# Side-chain substitutions in a minibinder against a proteasome alpha subunit

A surface that mixes aromatic, aliphatic and charged side chains poses a chemical problem: a binder must cover the nonpolar patches without leaving polar groups buried and unpaired. The site studied here, on an alpha-type proteasome subunit from Alveolata, presented such a surface, formed largely by helices and an adjoining loop. All structures and binding outcomes below were computed, and none was measured experimentally.

Target sequence: MAGTGSGYDLSVSTFSPDGRVFQVEYAGKAVDNSGLCMAVVCQDGILFAVEKPKPSPLLLPTCLRRIAAVTETIGIAVAGLAADGRQIVTRARQEAEEYKKTFGVEISGGVLAERIGLFMHAYSLYWSVRPFGASVLIGAVQQERSEPGAPLQFKSELYCVETSGCCSKYRATALGKGRPSAKTELEKLNLETLTTKEALEALTKIFLVVDDEGSKEGKVEVEVGLIGKDSCGVFKMLPSEEVRAAVKRAREALDEMDED

Starting binder, an 85-residue design with three helices: GESKAERRRRQFERELHREHREFLRENPEYAEDFEFLEENRDSKDPEIRAKFREALAKARRGLDIKIEAFLKDMFLKLAEEDARE

Folding the sequences together gives this model.
Amino acid sequence: MAGTGSGYDLSVSTFSPDGRVFQVEYAGKAVDNSGLCMAVVCQDGILFAVEKPKPSPLLLPTCLRRIAAVTETIGIAVAGLAADGRQIVTRARQEAEEYKKTFGVEISGGVLAERIGLFMHAYSLYWSVRPFGASVLIGAVQQERSEPGAPLQFKSELYCVETSGCCSKYRATALGKGRPSAKTELEKLNLETLTTKEALEALTKIFLVVDDEGSKEGKVEVEVGLIGKDSCGVFKMLPSEEVRAAVKRAREALDEMDED
Amino acid sequence: GESKAERRRRQFERELHREHREFLRENPEYAEDFEFLEENRDSKDPEIRAKFREALAKARRGLDIKIEAFLKDMFLKLAEEDARE
């Protein structure tokens, strides 16, 4: 990529002993300027949804994805600089693998989120290393019974790890461009009863509602990842045709409201 | 009261800063690189800026190795702490 020549911003504020504060602010802006990214905990799992610029038709569909599996039951969505996001995903997979090797059990979403947060935090402390210009949403789904003989239930957790490494737990949240409006729309959902099927319809509508003046129409593609009942508790990306159909239904529903 | 997460983050920072100081003491060539980077961060001379990029890349590689070793040890300690609780 023909970037800045040096591939790094060498401004004075970036290299002061206390320049960590400025670099973290700059990293946060990289996240805020990236495509909208949402995730929601539902009664039967977790749904992730992101938008990205439409890829070249020559590129394989699995390239440039913003949602990935960390383990079969843990997914991660990235907002911000794509290269930094790939590094974080790679690190998450390594941590999960090492954890399983060391302890013989799968890492929990909470422990993973904490480790990723501390990893990112370490790289925010010194000006000779730069903070990651990406944030992530980590969703983990466990199947469990409250007592022997009770129905199998999905215990789902969602964490957001900010560029500073600060880790917070959410029922639903958004990152990227349009996140304040997206969060407002997410707050309207009845998360106590919401299924992942209903979340697909809701989140595709949110992408359209927060798209100022339709400026993204035809220029972006939506990707959706799922861990839940409909995926047998395993992380899966929804087929592109299903996602496009959901976006079309959302557009038609919004157009009907405008005509009334 | 300080939360467990806040206490861990503060402990993590203290230990990482100690490791960073040790790294520089044990590797004087990196300390020279840091000094060069600090003295020349505002230079517009193209030759100095090329050397700056090389020194920065070297400093980052060395520090990355130290940080990674530190993280491995710290995560093991935190897991042991979690098991006791």
């Amino acid at each position: 990529m023909a970037g800045t020549g040096s591939g790094y911003d060498l401004s004075v504020s970036t290299f002061s002993p206390d320049g960590r504060v400025f670099q973290v602010e700059y990293a946060g802006k990289a996240v805020d300027n990236s495509g909208l990214c949402m995730a929601v905990v539902c009664q039967d799992g977790i749904l992730f949804a992101v938008e990205k610029p439409k890829p070249s038709p020559l590129l394989l569909p699995t390239c440039l994805r913003r949602i990935a599996a960390v383990t079969e039951t843990i997914g991660i969505a990235v907002a911000g600089l794509a290269a930094d996001g790939r590094q974080i995903v790679t690190r998450a997979r390594q941590e999960a693998e090492e954890y399983k090797k060391t302890f013989g059990v799968e890492i929990s979403g909470g422990v993973l989120a904490e480790r990723i947060g501390l990893f990112m935090h370490a790289y925010s402390l010194y000006w000779s290393v730069r903070p990651f210009g990406a944030s992530v949403l980590i969703g983990a789904v466990q199947q469990e019974r409250s007592e022997p003989g009770a129905p199998l239930q999905f215990k789902s957790e969602l964490y957001c790890v900010e560029t500073s490494g600060c880790c917070s737990k959410y029922r639903a949240t958004a990152l990227g461009k349009g996140r304040p409006s997206a969060k407002t729309e997410l707050e309207k959902l009845n998360l106590e009863t919401l299924t992942t099927k209903e979340a697909l319809e809701a989140l595709t509508k949110i992408f359209l509602v927060v798209d100022d003046e339709g400026s993204k129409e035809g220029k972006v593609e939506v990707e959706v990842g799922l861990i839940g009942k409909d995926s047998c508790g395993v992380f899966k990306m929804l087929p592109s045709e299903e996602v496009r159909a959901a976006v079309k239904r959302a557009r038609e529903a919004l157009d009907e409201m405008d005509e009334d | 009261g300080e939360s467990k997460a806040e206490r861990r983050r503060r402990q993590f920072e203290r230990e990482l800063h100690r490791e960073h100081r040790e790294f520089l003491r044990e590797n004087p060539e990196y300390a020279e690189d840091f000094e060069f980077l600090e003295e020349n961060r505002d230079s517009k001379d193209p030759e100095i800026r090329a050397k700056f990029r090389e020194a920065l890349a070297k400093a980052r590689r060395g520090l990355d190795i130290k940080i990674e070793a530190f993280l491995k040890d710290m995560f093991l300690k935190l897991a042991e702490e979690d098991a006791r609780e």

Each step altered the best design so far, called the parent, and was compared with it. Residues belong to the binder unless assigned to the target.

## The helix 1 face

In step 1, the verdict on p.Phe12Tyr was greatly reduced predicted binding. Phe12, in helix 1, had rested against target Leu118, His121 and Ala122, whereas the variant could not be placed reliably on the target. The added hydroxyl may have found neither room nor a partner in this largely nonpolar site.

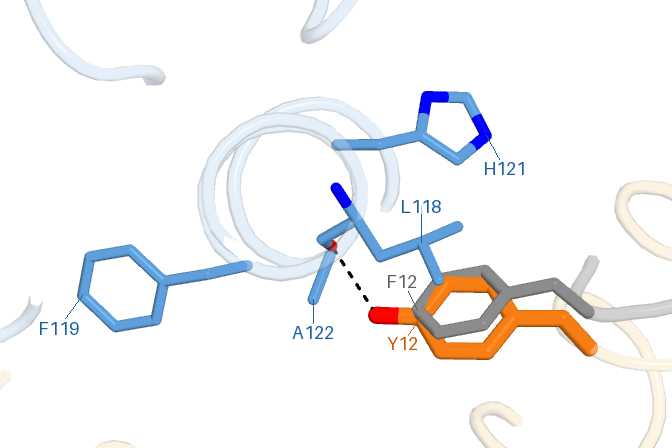
Close-up of p.Phe12Tyr near target Leu118, Phe119, His121 and Ala122, with the old side chain gray, the new one orange and target residues blue. The close-ups each come from a single predicted structure, whose polar contacts are dashed; the text goes by what most predictions agree on, which may be fewer bonds.

Step 2 combined p.Arg8His + p.Arg53Lys + p.Asp64Gly, and the predicted consequence was weakened binding. Arg8 had formed a salt bridge with target Glu114; histidine, shorter and mostly neutral, offered a hydrogen bond and close contact instead. In helix 3, Gly64 lost the aspartate's hydrogen bond to target Tyr123, while neither residue at 53 steadily engaged the target. The individual contributions could not be separated.

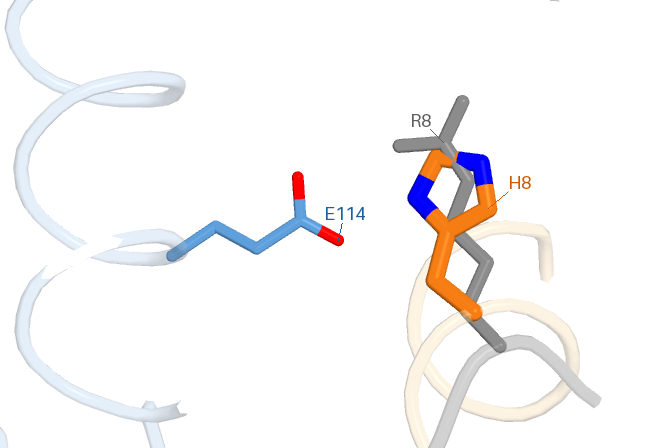
Close-up of p.Arg8His with target Glu114.

As a variant of the parent, p.Arg9Glu (step 3) was predicted to be a weaker binder. Arg9 had lain against target His121 and hydrogen-bonded to both that residue and the backbone of target Ser164. Glutamate retained only the bond to the histidine.

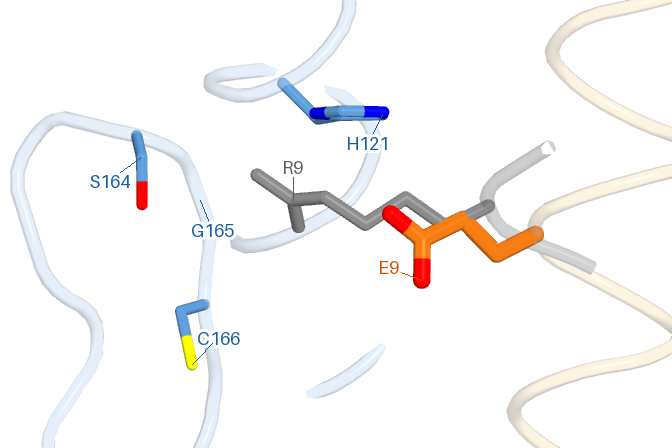
Close-up of p.Arg9Glu with target His121, Ser164, Gly165 and Cys166.

In step 4, p.Arg9Leu appeared detrimental to predicted binding. Leucine kept the packing against target His121 but could form no side-chain hydrogen bonds. Both replacements thus missed the target backbone, suggesting that this position needed arginine's combination of reach and hydrogen-bond donors.

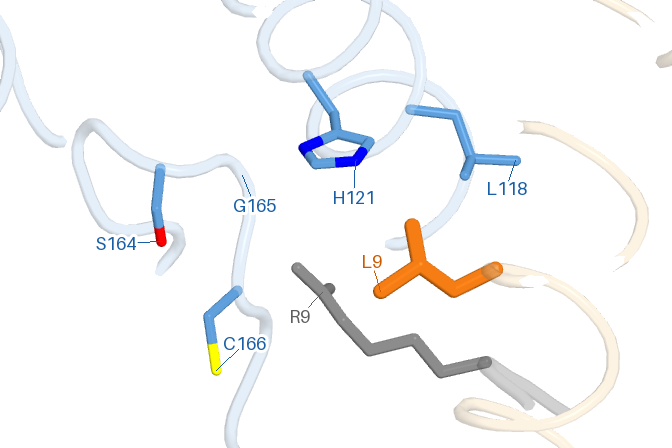
Close-up of p.Arg9Leu with target Leu118, His121, Ser164, Gly165 and Cys166.

## The margins of the interface

In the p.Asp42Tyr variant (step 5), predicted recognition of the target was about equal to the parent's. Neither side chain at this loop position made lasting contact with the target, which probably explained the tolerance. The substitution was not retained.

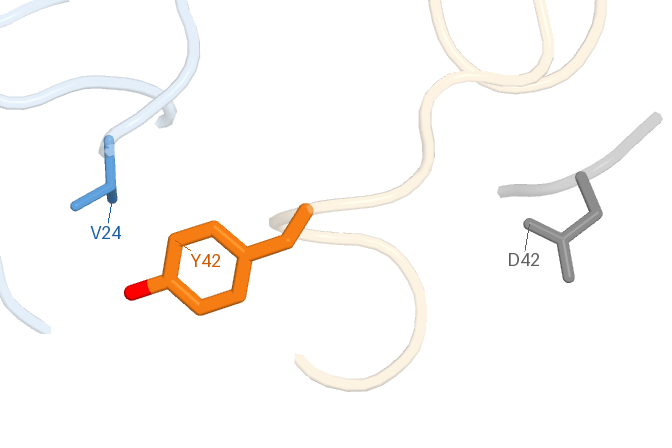
Close-up of p.Asp42Tyr with target Val24, the old binder superimposed on the new pose.

The verdict on p.Ala79Leu (step 6) was sharply reduced predicted binding. Ala79, near the end of helix 3, had sat against target Phe103, and with leucine no credible complex emerged. The space probably accommodated a methyl group but not a bulky, branched chain.

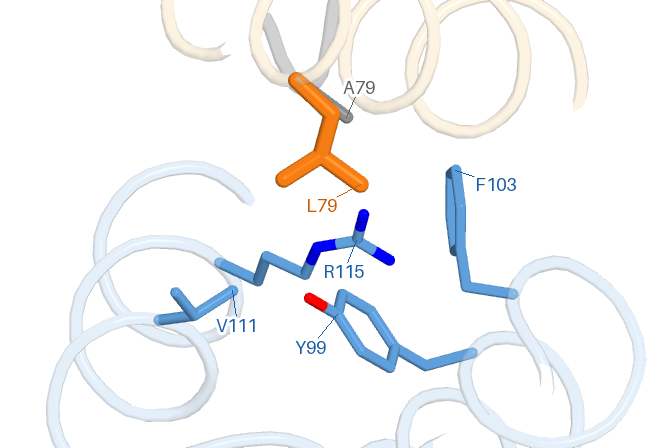
Close-up of p.Ala79Leu with target Tyr99, Phe103, Val111 and Arg115.

The computed consequence of p.Leu16Met (step 7) was essentially preserved binding. Like leucine, methionine in this helix 1 position touched target Ala122 and Tyr126; it also reached target Leu125 and made a backbone hydrogen bond with Tyr126. Either hydrophobic chain seemed adequate, and the parent kept leucine.

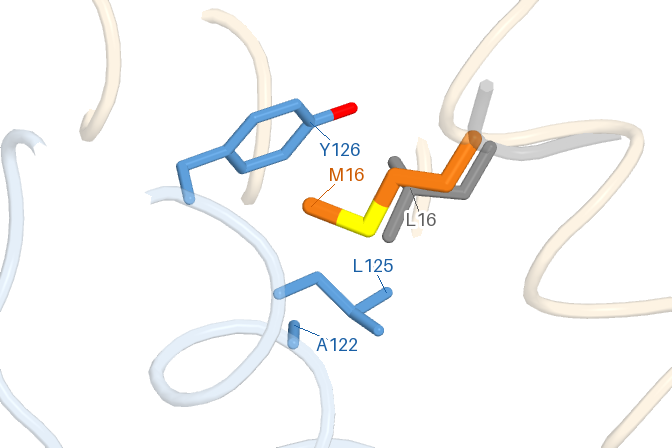
Close-up of p.Leu16Met with target Ala122, Leu125 and Tyr126.

## Aromatic and charged contacts across the helices

Step 8 introduced p.Phe34Arg + p.Arg49Met + p.Phe75His, giving a much weaker predicted binder. In helix 2, Arg34 lost the phenylalanine's contact with target Ser128. In helix 3, Phe75 had lain against target Glu95, Arg115 and Leu118, but His75 touched only Arg115. Position 49 stayed clear of the target. Lost aromatic packing was a plausible cause, although no substitution was tested alone.

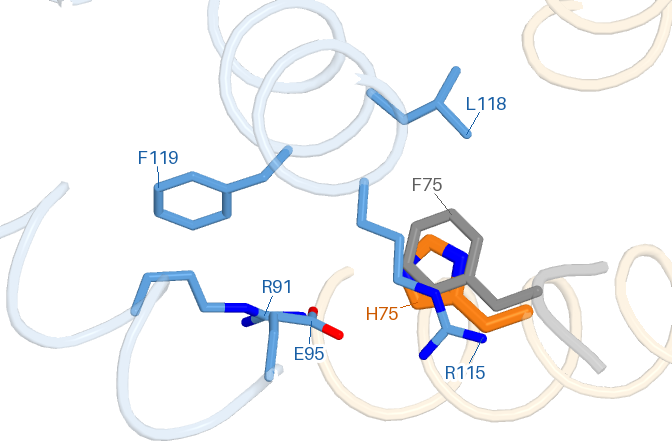
Close-up of p.Phe75His with target Arg91, Glu95, Arg115, Leu118 and Phe119.

In step 9, p.Glu68Trp appeared highly detrimental to modelled binding. Glu68, in helix 3, had formed a salt bridge with target Arg91 and a hydrogen bond with target Tyr123. Tryptophan instead leaned against target Arg91, Gln94 and Glu95. The binder moved, gaining a salt bridge from Lys72 to target Glu98 but losing that of Arg8. A large ring seemed ill suited to these polar surroundings.

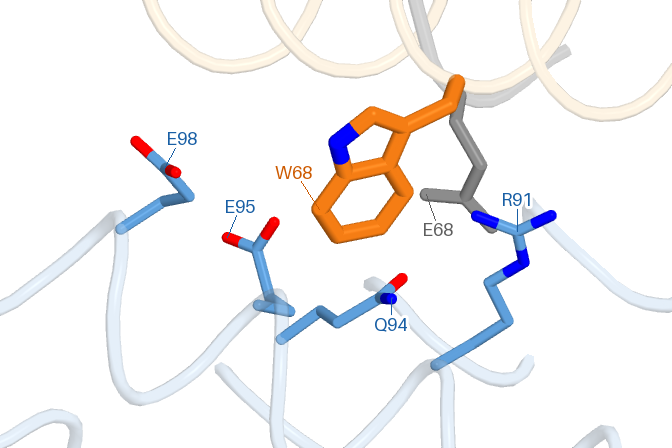
Close-up of p.Glu68Trp with target Arg91, Gln94, Glu95 and Glu98, the old binder superimposed on the new pose.

In the p.Leu37Glu variant (step 10), computed recognition was poorer than in the parent. Both side chains at this helix 2 position touched target Trp127, so the contacts alone did not explain the decline. A carboxylate was presumably a worse partner for the indole ring than a hydrocarbon chain.

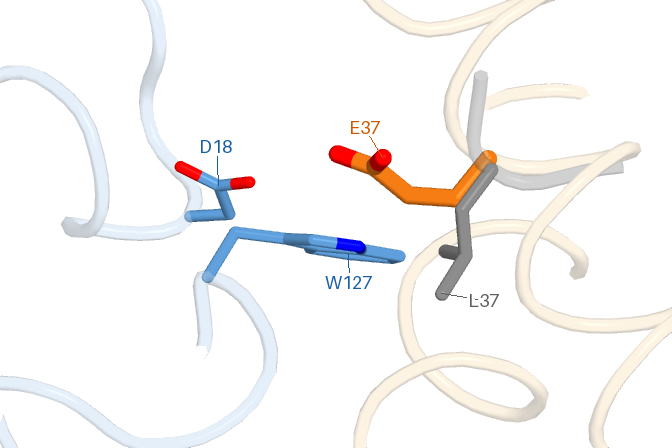
Close-up of p.Leu37Glu with target Asp18 and Trp127, the old binder superimposed on the new pose.

The verdict on p.Arg8Met (step 11) was a large reduction in predicted binding. Methionine made no persistent target contact. Arg9 took over the salt bridge to target Glu114 but abandoned target His121 and Ser164. Consistent with step 2, position 8 seemed to need a positive charge, leaving Arg9 free for its own partners.

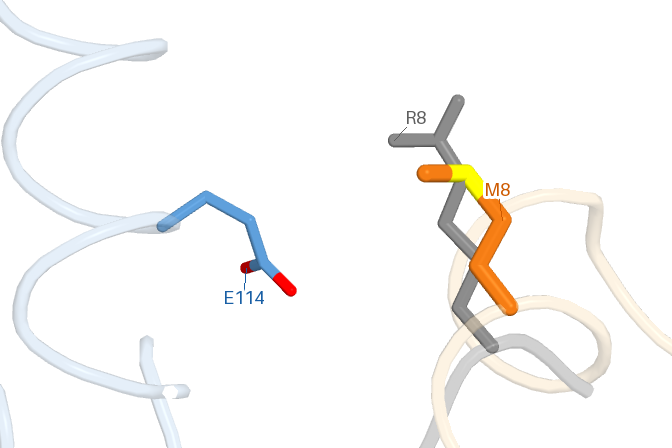
Close-up of p.Arg8Met with target Glu114.

## The helix 3 face

The predicted consequence of p.Met74Phe (step 12) was strengthened binding. Met74 had not engaged the target consistently, whereas phenylalanine settled against target Leu118 as the binder adjusted its position. The rigid ring probably extended the nonpolar cover already supplied by Phe12 and Phe75. This variant became the parent.

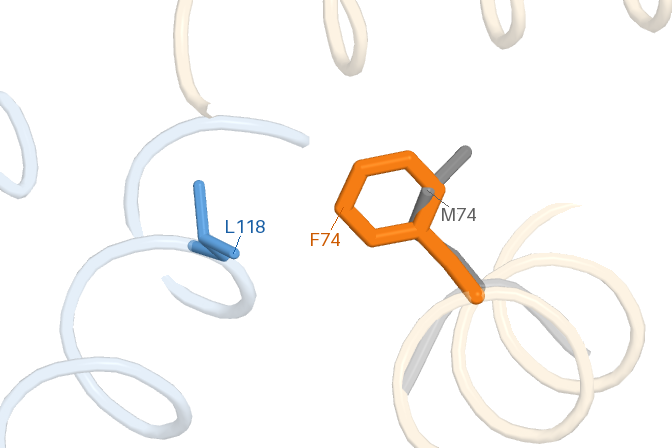
Close-up of p.Met74Phe with target Leu118.

As a variant of this parent, p.Leu71Tyr (step 13) was predicted to be a far weaker binder. Tyrosine kept leucine's contact with target Phe119 and added one with target Arg91, but the binder shifted and Phe74 left target Leu118. The larger, more polar side chain may have pried the neighbouring surfaces apart.

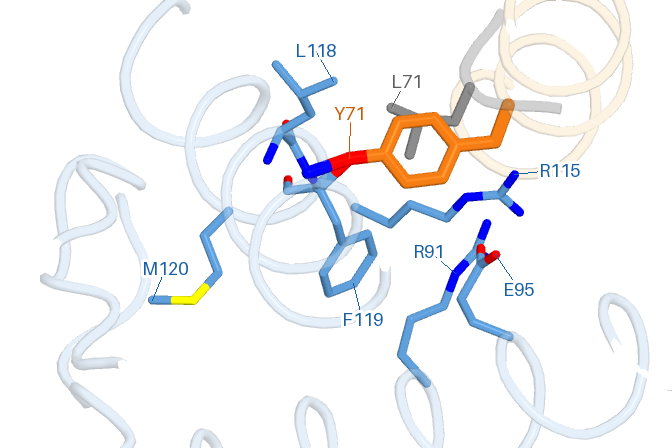
Close-up of p.Leu71Tyr with target Arg91, Glu95, Arg115, Leu118, Phe119 and Met120.

In step 14, p.Phe52Leu + p.Asp64Ser + p.Phe75His appeared inconsequential for predicted binding. Phe52 had by now come to rest on target Trp127, while Leu52 merely grazed target Val12. Ser64 lost the hydrogen bond to target Tyr123, but Glu68 regained one, perhaps in compensation. His75 lost target Glu95 but kept Arg115 and Leu118. Histidine was therefore tolerated in this context, cautioning against blaming it alone for step 8. The parent was kept.

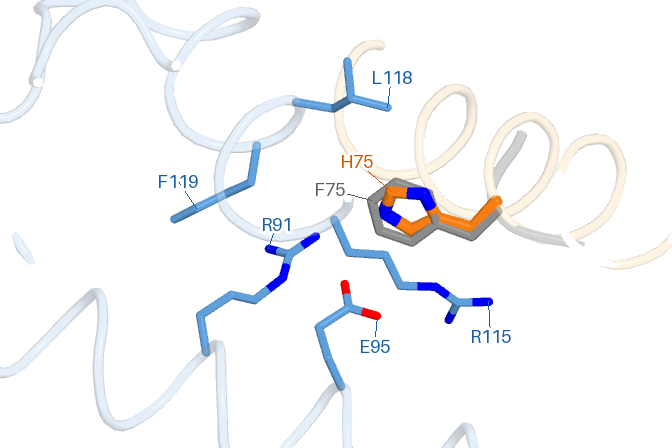
Close-up of p.Phe75His with target Arg91, Glu95, Arg115, Leu118 and Phe119.

In the p.Leu63Phe variant (step 15), predicted recognition was improved over the parent. Leucine had touched target Tyr126 and Val129; phenylalanine kept these and also reached target Ala122 and Tyr123. Nearby, Arg60 gained a hydrogen bond to target Gln87. The ring probably filled this tyrosine-lined hollow more completely, and the substitution was carried forward.

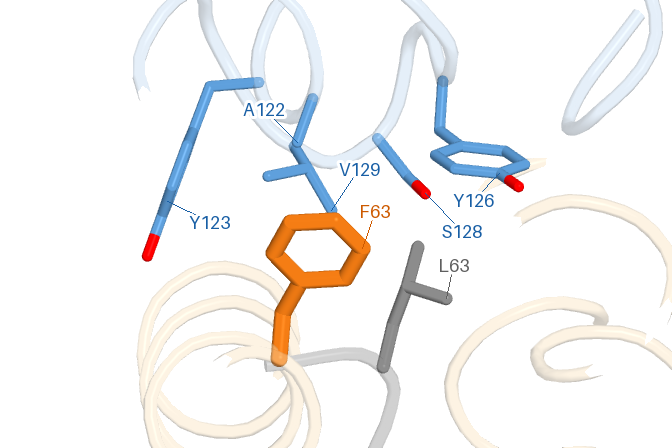
Close-up of p.Leu63Phe with target Ala122, Tyr123, Tyr126, Ser128 and Val129.

## Around target His121 and Trp127

The verdict on p.Phe12Gly (step 16) was reduced predicted binding. Removing the ring eliminated its contacts with target Leu118, His121 and Ala122. Arg9 also lost its hydrogen bond to target His121, and Phe74 its contact with target Leu118. Together with step 1, this suggested a site that needed filling, but by a closely fitting nonpolar group.

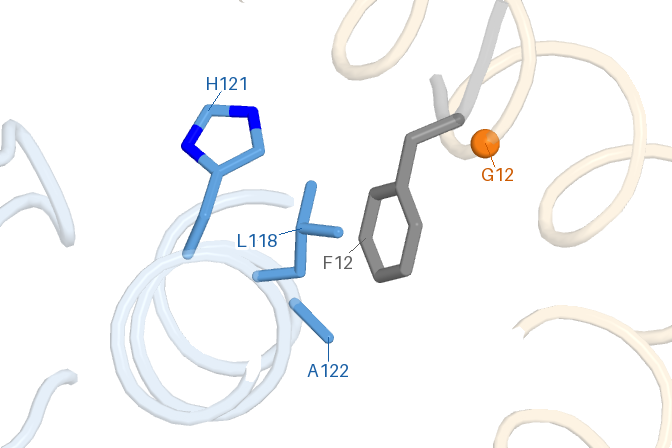
Close-up of p.Phe12Gly with target Leu118, His121 and Ala122.

Step 17 combined p.Glu13Asn + p.Leu56Lys + p.Ala57Ile, and the computed consequence was strengthened binding. In helix 1, Asn13 kept glutamate's hydrogen bond to target His121 and its contacts with that residue and target Leu125. In helix 3, Leu56 had touched target Ser128, whereas Lys56 lay along target Trp127 and hydrogen-bonded to target Gln23, a pairing suited to its long chain and charged tip. Position 57 had no stable target contact before or after. Phe34 also gained contact with target Tyr126, while Leu16 lost it. No single substitution could be credited, and all were retained.

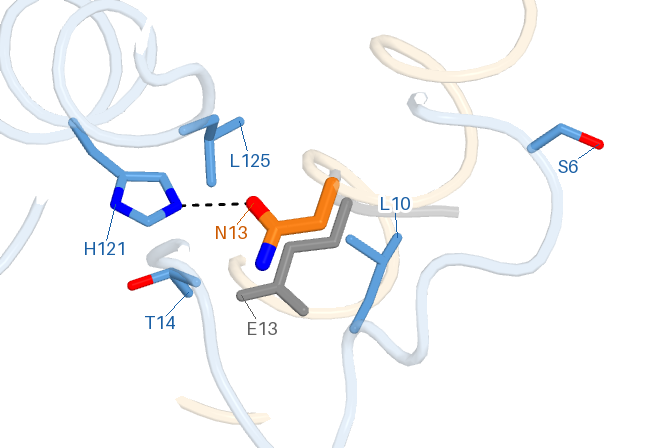
Close-up of p.Glu13Asn with target Ser6, Leu10, Thr14, His121 and Leu125.

## What the target wants from a binder

The best design carried p.Glu13Asn + p.Leu56Lys + p.Ala57Ile + p.Leu63Phe + p.Met74Phe. It was predicted to bind far better than the starting design, through a confidently modelled interface.

Final sequence: GESKAERRRRQFNRELHREHREFLRENPEYAEDFEFLEENRDSKDPEIRAKFREAKIKARRGFDIKIEAFLKDFFLKLAEEDARE

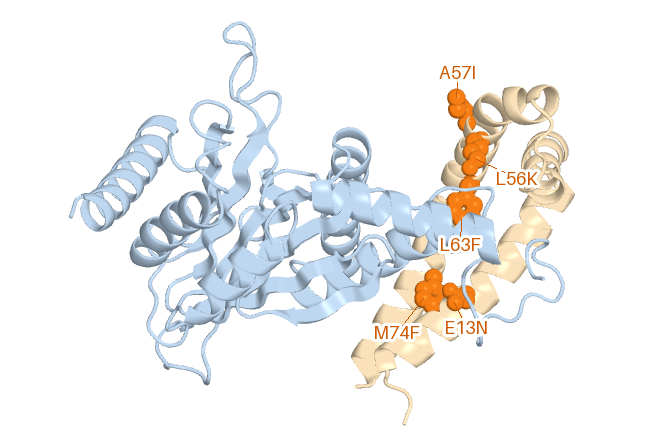
The final complex, with the target pale blue, the binder pale orange and side chains that differ from the start shown as orange spheres.

The predictions favored a well-fitted nonpolar centre: phenylalanine at 12 and 74 against target Leu118, phenylalanine at 63 between target Tyr123 and Tyr126, and leucine at 71 against target Phe119. Toward the edges, they favored a hydrophobic residue at 37 beside target Trp127 and a small one at 79 beside target Phe103.

Among polar positions, they favored arginine at 8 for target Glu114, and at 9 for target His121 and the backbone around Ser164 and Gly165. Glutamate was preferred to tryptophan at 68, although it made no steady contact in the final model. Asn13, Lys56 and Ile57 were supported only as a group.

The changes to avoid, by these predictions, were tyrosine at 12 or 71, glycine at 12, added bulk at 68 or 79, a negative charge at 37, and loss of arginine at 8 or 9. Additional contacts, as at 16 and 71, did not by themselves improve predicted binding.